Side-chain changes in a minibinder against a MarR family regulator

The target was a putative MarR family transcriptional regulator from Actinomycetota. Its site was a patch of β-strands bordered by helices and loops, and the binder was a helical protein of 71 residues.

Target sequence: MTQVPWLDDHQQRVWRAWLQVNGRLTAQMQRNMQADAGLSLPDFEVLVMLTDVESGSVRVSDLARGLQWERSRLSHHLTRMEKRGLVARAECVEDGRGAIVLLTPQGRTAIEAAAPAHVRTVRQLFIDRLDEADLAALNRITDKLLEGLPPQG

Starting binder: SNKNYSPEAKKLLDIITKGFEEDGAITKKEVEEIAKSFKRRAERIPDKESQNYKDNLGLYEGLEELLARSQ

The predicted pose of the binder on its target:
Amino acid sequence: MTQVPWLDDHQQRVWRAWLQVNGRLTAQMQRNMQADAGLSLPDFEVLVMLTDVESGSVRVSDLARGLQWERSRLSHHLTRMEKRGLVARAECVEDGRGAIVLLTPQGRTAIEAAAPAHVRTVRQLFIDRLDEADLAALNRITDKLLEGLPPQG
Amino acid sequence: SNKNYSPEAKKLLDIITKGFEEDGAITKKEVEEIAKSFKRRAERIPDKESQNYKDNLGLYEGLEELLARSQ
Repeated sequence: MTQVPWLDDHQQRVWRAWLQVNGRLTAQMQRNMQADAGLSLPDFEVLVMLTDVESGSVRVSDLARGLQWERSRLSHHLTRMEKRGLVARAECVEDGRGAIVLLTPQGRTAIEAAAPAHVRTVRQLFIDRLDEADLAALNRITDKLLEGLPPQG
Repeated sequence: SNKNYSPEAKKLLDIITKGFEEDGAITKKEVEEIAKSFKRRAERIPDKESQNYKDNLGLYEGLEELLARSQ
């Protein structure tokens, strides 16, 4: 019988605070993104990844890997974005590489309009509330945690 | 009409052109499918004077030109 390594009171407070910050920050960023740009945060994440692609093409599998999403989740989300005119897909069944995803002109306009407001949100809710020592500590903490977390795919 | 597309549309056309002609990252068949997608999008846009229509049509026409010169 394995003894359960329960968190002590301090560890539990820190862990719960971390969860609350992540949940409340995400919820407020989603509300602001919707109000400012008519986009969800997942919409924004996809559009950002597409603006960073130098070759002008992104396979669904490569995009899913970069976003750390399941392929099926991404495919379903891209269908919704495509219906809204934000992205375009081209199926190439011949070589099994899957669909190419491209940023449409409407999608590029949307991300370029949304990004400044999103930066202001991130500053107001997170960055500007922290001093340089806080940011350095957070960077060290996130580095430690990410070392123990494998990337998806 | 075929030159009235926005800078955003031109940027996408240039990206596809580079991927097809220079990098080999986009196949001819994929360019064909992309062109069809923009044609269909343009056909569904009611306002033929809108920038959205002009961009989708311009992308279609530009990609057809790309395909034609690759023969």

The target's strands exposed Ala88, Ala90, Ile100 and Leu102, with Pro105 on an adjoining helix and charged residues such as Arg59, Glu82 and Asp95 around the edge. All structures and outcomes here were model predictions, and experiments might show different effects on binding. Each trial changed the binder and was compared with the parent sequence, the best design up to that point.

The first trial, K11S+D55F, ranked lower than the parent sequence. The binder's Lys11, in helix 1, had rested against the target's similarly charged Arg108, while Asp55, in helix 3, had touched the target's Pro105. Serine might have relieved that repulsion, but the variant could not be placed reliably on the target, leaving it unclear which change did the harm.

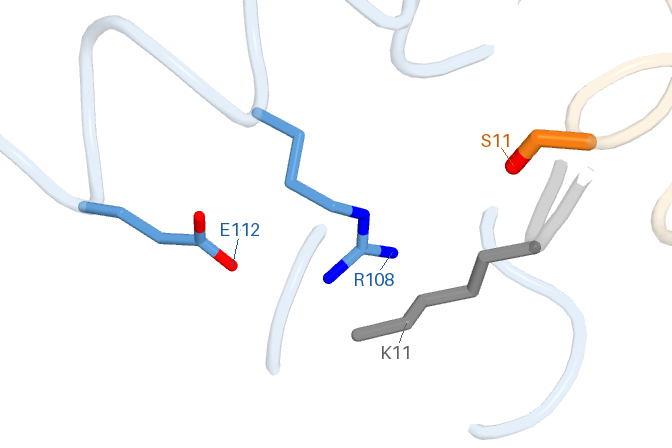
K11S near the target's Arg108 and Glu112, with the old side chain gray, the new one orange and target residues blue. These views use one predicted model apiece and draw its polar contacts as dashes; the text counts only contacts that most of the models share.

A9I+K11Q was also predicted to bind worse, with no dependable binding geometry. The binder's Ala9, in helix 1, had sat against the target's Pro105, where isoleucine may have been too bulky. Both trials so far had removed Lys11, however, so that loss could equally have mattered.

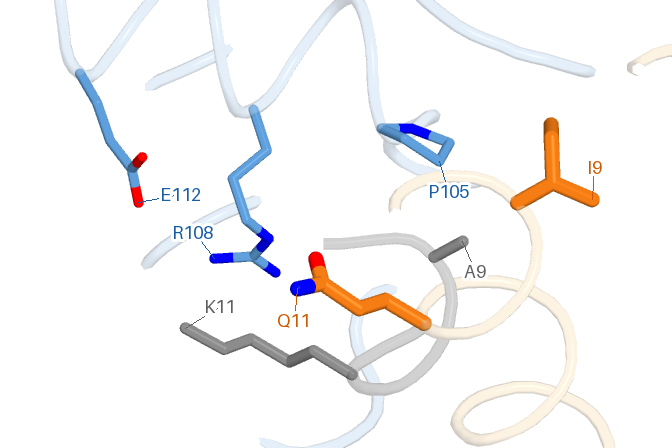
A9I+K11Q with the target's Pro105, Arg108 and Glu112.

With R41Q+L59S, the ranking stayed about level, and the parent sequence was kept. In helix 2, the binder's Arg41 had formed a salt bridge with the target's Glu82, hydrogen-bonded to the backbone of Glu82 and Val87, and touched Ala88. Glutamine kept only the Val87 bond. In helix 3, Ser59 only grazed the target's Pro105, which leucine had leaned against. New contacts may have compensated: the binder's Ser37 hydrogen-bonded to Glu82, and its Phe38 reached Thr104 and Pro105.

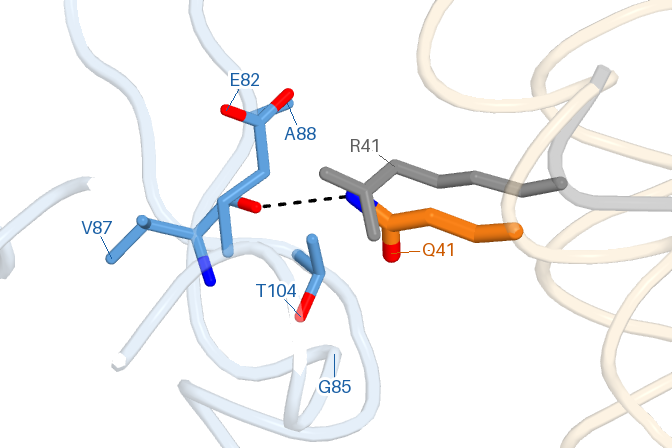
R41Q with the target's Glu82, Gly85, Val87, Ala88 and Thr104.

T27E+R41F ranked higher and became the parent sequence. The binder's Phe41 gave up arginine's polar bonds and lay against the target's Glu82 and Gly85; glycine, lacking a side chain, can let a flat ring approach closely. Loop residue 27, which had brushed the target's Arg97, now put a negative charge near Asp95. The binder's Glu30 gained contact with Ala90 and its Phe38 with Thr104, while its Lys11 left Arg108 and its Lys29 lost a salt bridge to Glu94. The ring was a plausible source of the gain, though neither change was tested alone.

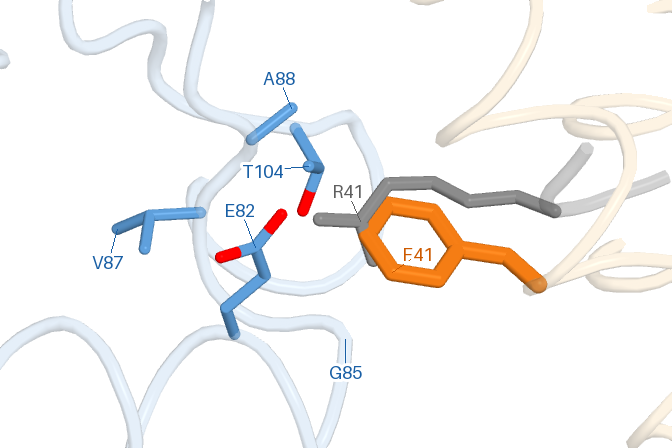
R41F with the target's Glu82, Gly85, Val87, Ala88 and Thr104.

E30F ranked far lower. The binder's Glu30, in helix 2, had formed a salt bridge with the target's Arg59 while lying along Ala90, Cys92 and Ile100. With phenylalanine there, no trustworthy complex emerged. This isolated change suggested that a hydrophobic ring could not replace a side chain offering both reach and negative charge.

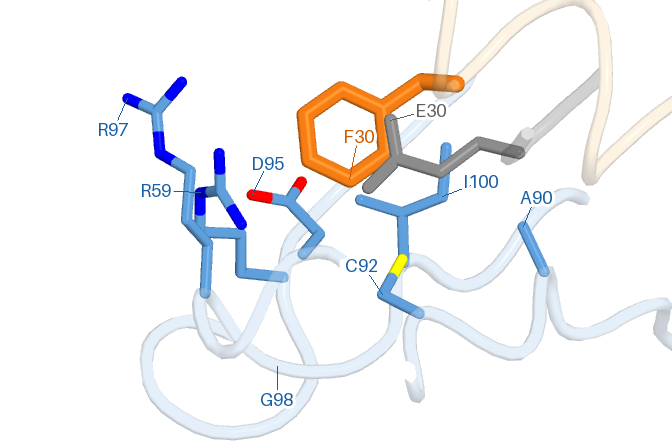
E30F with the target's Arg59, Ala90, Cys92 and Ile100.

I15T+I34L was predicted to bind better and was carried forward. The binder's Ile34, in helix 2, had touched the target's Ala90 and Leu102, and leucine kept both while adding Ala88. Leucine branches farther from the backbone, which may have spread it better across these nonpolar strand residues. In helix 1, Thr15 made no lasting target contact, whereas isoleucine had met the target's Ser55. The two contributions could not be separated.

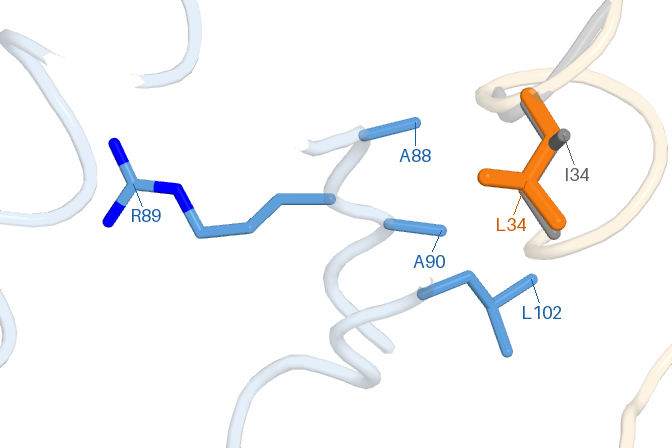
I34L with the target's Ala88, Arg89, Ala90 and Leu102.

E30K+E33A ranked much worse, and its position on the target was uncertain. Lysine put a positive charge where the binder's Glu30 had paired with the target's Arg59, probably turning attraction into repulsion. Alanine also shortened the binder's residue 33, one helical turn along, which had rested on the target's Ala90.

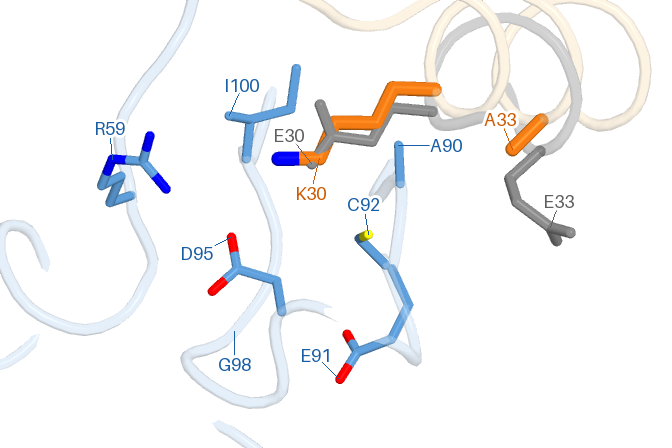
E30K+E33A with the target's Arg59, Ala90, Glu91, Cys92 and Ile100.

The ranking also fell steeply with E33R+L34A, which gave no reliable complex. Alanine removed most of the binder side chain that had covered the target's Ala88, Ala90 and Leu102, probably leaving a gap. Arginine reversed the charge at position 33 beside Ala90, and may have added to the loss.

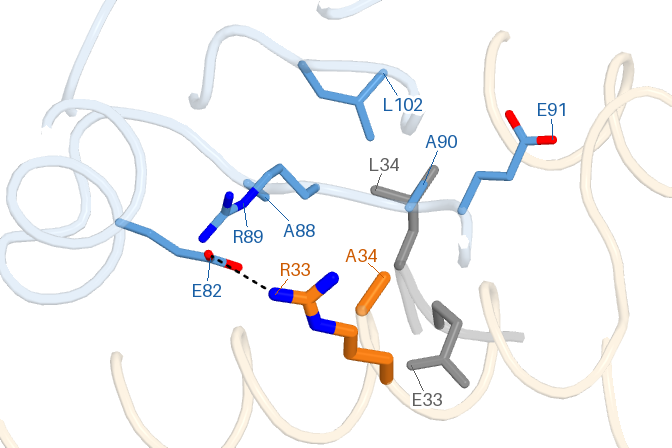
E33R+L34A with the target's Ala88, Arg89, Ala90 and Leu102.

I26R, on its own, was predicted to bind far worse. The binder's Ile26, in the loop before helix 2, had made a hydrophobic contact with the target's Ile100. The variant could not be positioned with confidence, but a likely explanation was the cost of bringing a charged group against a nonpolar surface.

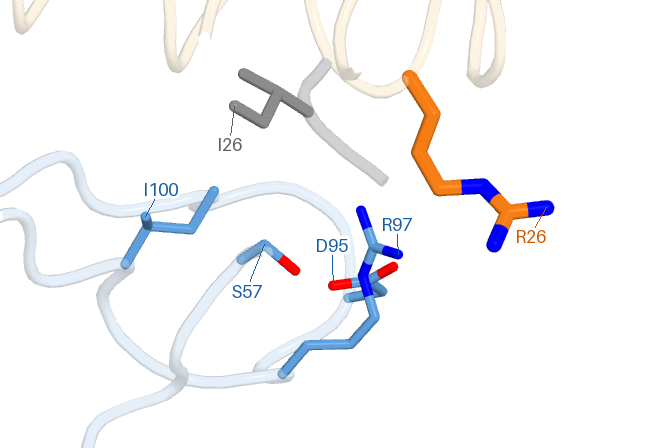
I26R laid onto the earlier design's pose, with the target's Ser57, Asp95, Arg97 and Ile100.

E33Q+F41L left the ranking essentially unchanged and was not adopted. The binder's Gln33 stayed on the target's Ala90 and added contact with Glu91, including a hydrogen bond to its backbone. Leu41 only skimmed the target's Glu82, Gly85 and Thor104-side surface, fitting less closely than the ring had. Elsewhere, the binder's Lys29 regained its salt bridge to Glu94 and its Ser37 bonded to Glu82, while its Glu8 left Arg108. Gains and losses may have cancelled.

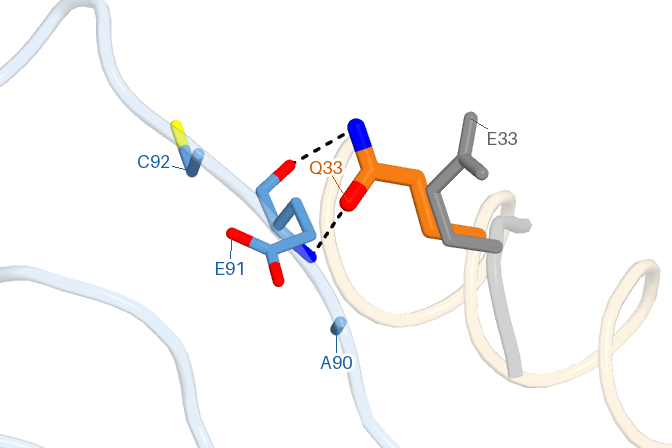
E33Q with the target's Ala90, Glu91 and Cys92.

E27N+E30D ranked lower. Asparagine removed the binder's negative charge near the target's Asp95, but made only faint contacts there. Asp30 kept glutamate's charge yet, being one carbon shorter, touched only Ala90 and lost Arg59, Cys92 and Ile100. The binder's Ala25 also lost a backbone hydrogen bond to Arg59, its Ile26 left Ile100, and its Glu8 left Arg108. Charge alone therefore seemed insufficient at position 30, although the accompanying change clouded that inference.

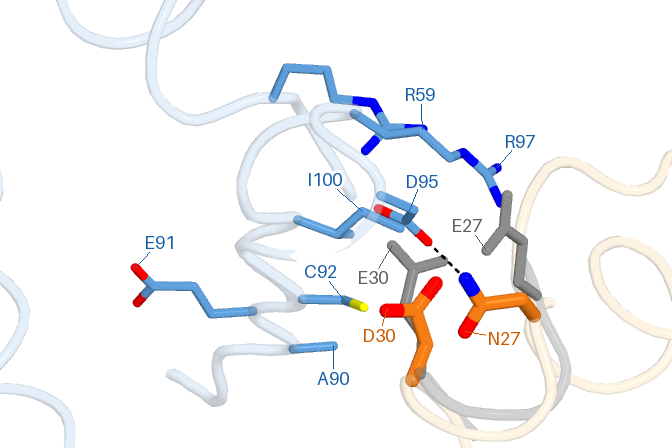
E27N+E30D with the target's Arg59, Ala90, Cys92, Asp95, Arg97 and Ile100.

For L34V+F38Y, predicted binding was much worse and no credible arrangement was found. Valine may have been too short to span the target's Ala88, Ala90 and Leu102 as the binder's Leu34 had. Tyrosine added a hydroxyl to the binder's Phe38, a helix 2 residue seated against the target's Ala88 and Thr104, where it may have lacked room or a bonding partner.

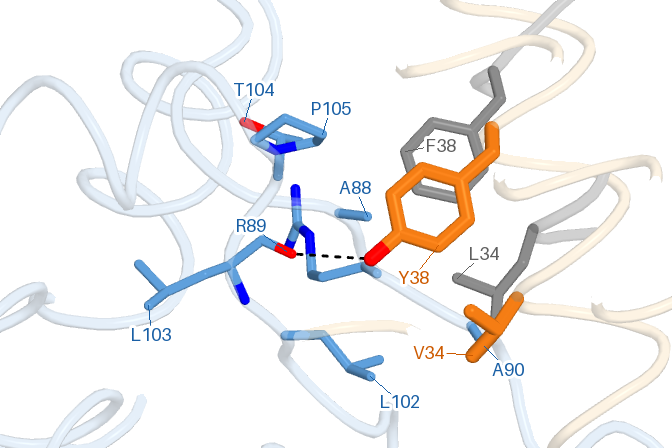
L34V+F38Y with the target's Ala88, Ala90, Leu102, Thr104 and Pro105.

L34I+S37P ranked far worse, again without a well-defined complex. The binder's Ser37 had only light contact with the target's Glu82 and Arg89, but it lay within helix 2, where proline would break backbone hydrogen bonding. Isoleucine at 34 had supported an interface in earlier designs, so a distorted helix was the likelier cause.

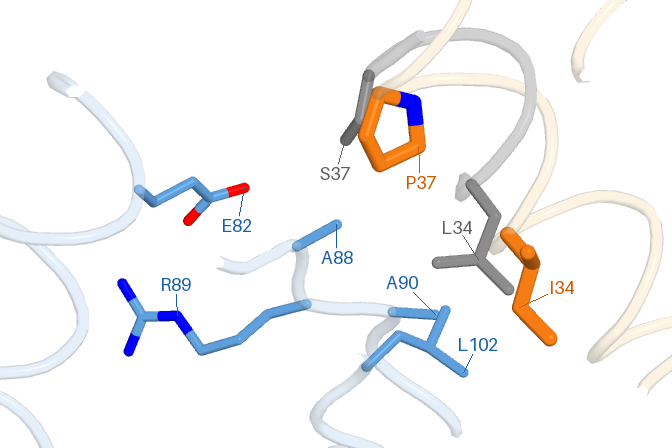
L34I+S37P with the target's Glu82, Ala88, Arg89, Ala90 and Leu102.

N52V ranked better and became the parent sequence. In helix 3, the binder's Asn52 had hydrogen-bonded to the target's Gln106, and valine instead nestled against that residue. Exposed hydrogen bonds compete with water, so nonpolar contact may have been worth more here. The binder's Ser37 also bonded to the target's Glu82 and its Phe41 reached Arg84, while its Glu8 lost contact with Arg108.

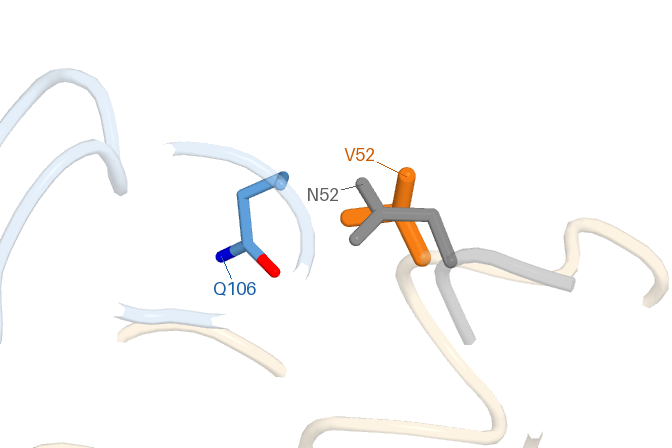
N52V with the target's Gln106.

L12W+E30V ranked much lower and could not be placed convincingly. The binder's Leu12, in helix 1, had fitted against the target's Leu102 and Pro105, where tryptophan may have been too large. Valine at 30 also removed the salt bridge to the target's Arg59. Since every replacement of Glu30 had accompanied a decline, tryptophan's share remained unknown.

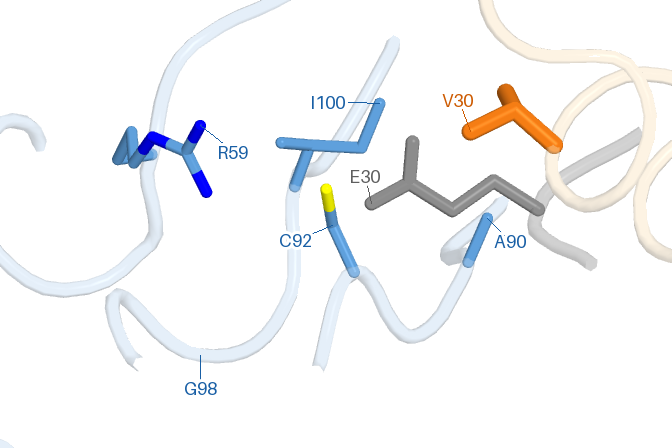
E30V with the target's Arg59, Ala90, Cys92, Gly98 and Ile100.

I26F+E33V was predicted to bind better and was retained. Where the binder's Ile26 had touched only the target's Ile100, phenylalanine also reached Gly56, Ser57 and Leu102. Val33 kept the contact with the target's Ala90 using an uncharged side chain, and the binder's Ser37 lost its bond to Glu82. The ring's wider coverage offered a reasonable explanation, consistent with arginine's poor showing at 26, though valine may have helped too.

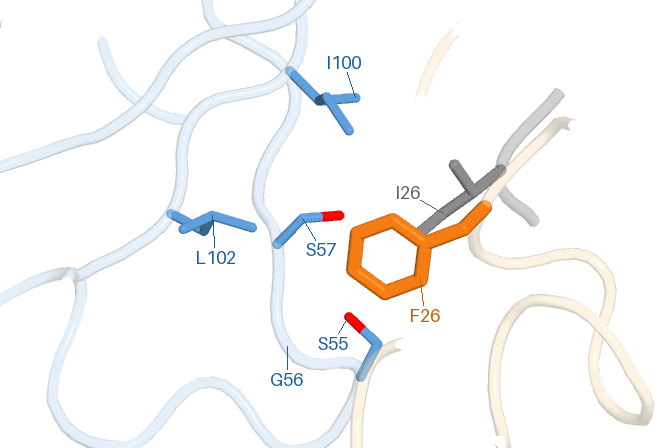
I26F with the target's Ser55, Gly56, Ser57, Ile100 and Leu102.

That design, carrying I15T+I26F+T27E+E33V+I34L+R41F+N52V, was the best overall. It ranked far higher than the starting binder, and its interface was predicted with confidence.

Final binder: SNKNYSPEAKKLLDTITKGFEEDGAFEKKEVEVLAKSFKRFAERIPDKESQVYKDNLGLYEGLEELLARSQ

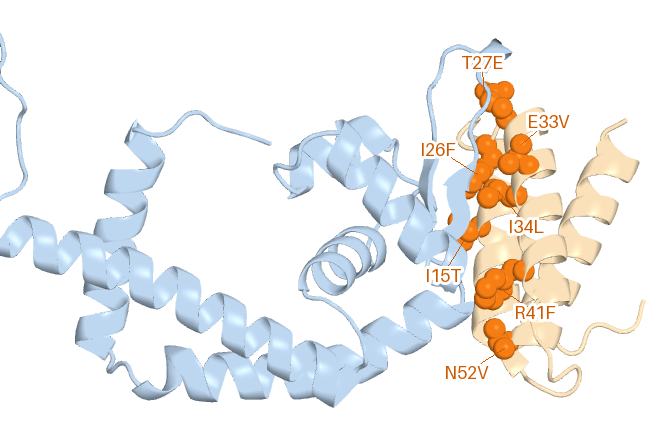
The final complex, with the target pale blue, the binder pale orange and side chains differing from the start as orange spheres.

The predictions favored broad nonpolar coverage of the target's strands: the binder's Phe26 over Ile100 and Leu102, Leu34 across Ala88, Ala90 and Leu102, Val33 on Ala90, and Phe38 on Ala88. The binder's Glu8, Ala9, Leu12, Asp55 and Leu59 surrounded the target's Pro105, while its Val52 and Asn56 met Gln106. At the edge, Phe41 lay against the target's Arg84 and Gly85, although that position appeared more forgiving.

Among charged residues, the predictions most clearly favored glutamate at binder position 30, long enough to reach the target's Arg59. The binder's Glu27 and Lys29 ended in salt bridges with the target's Arg97 and Glu94, though these came and went between designs. The clearest things to avoid were replacing Glu30 and putting a positive charge at 26. Paired changes argued more tentatively against small side chains at 34, proline within helix 2, and extra bulk at 9, 12 or 38.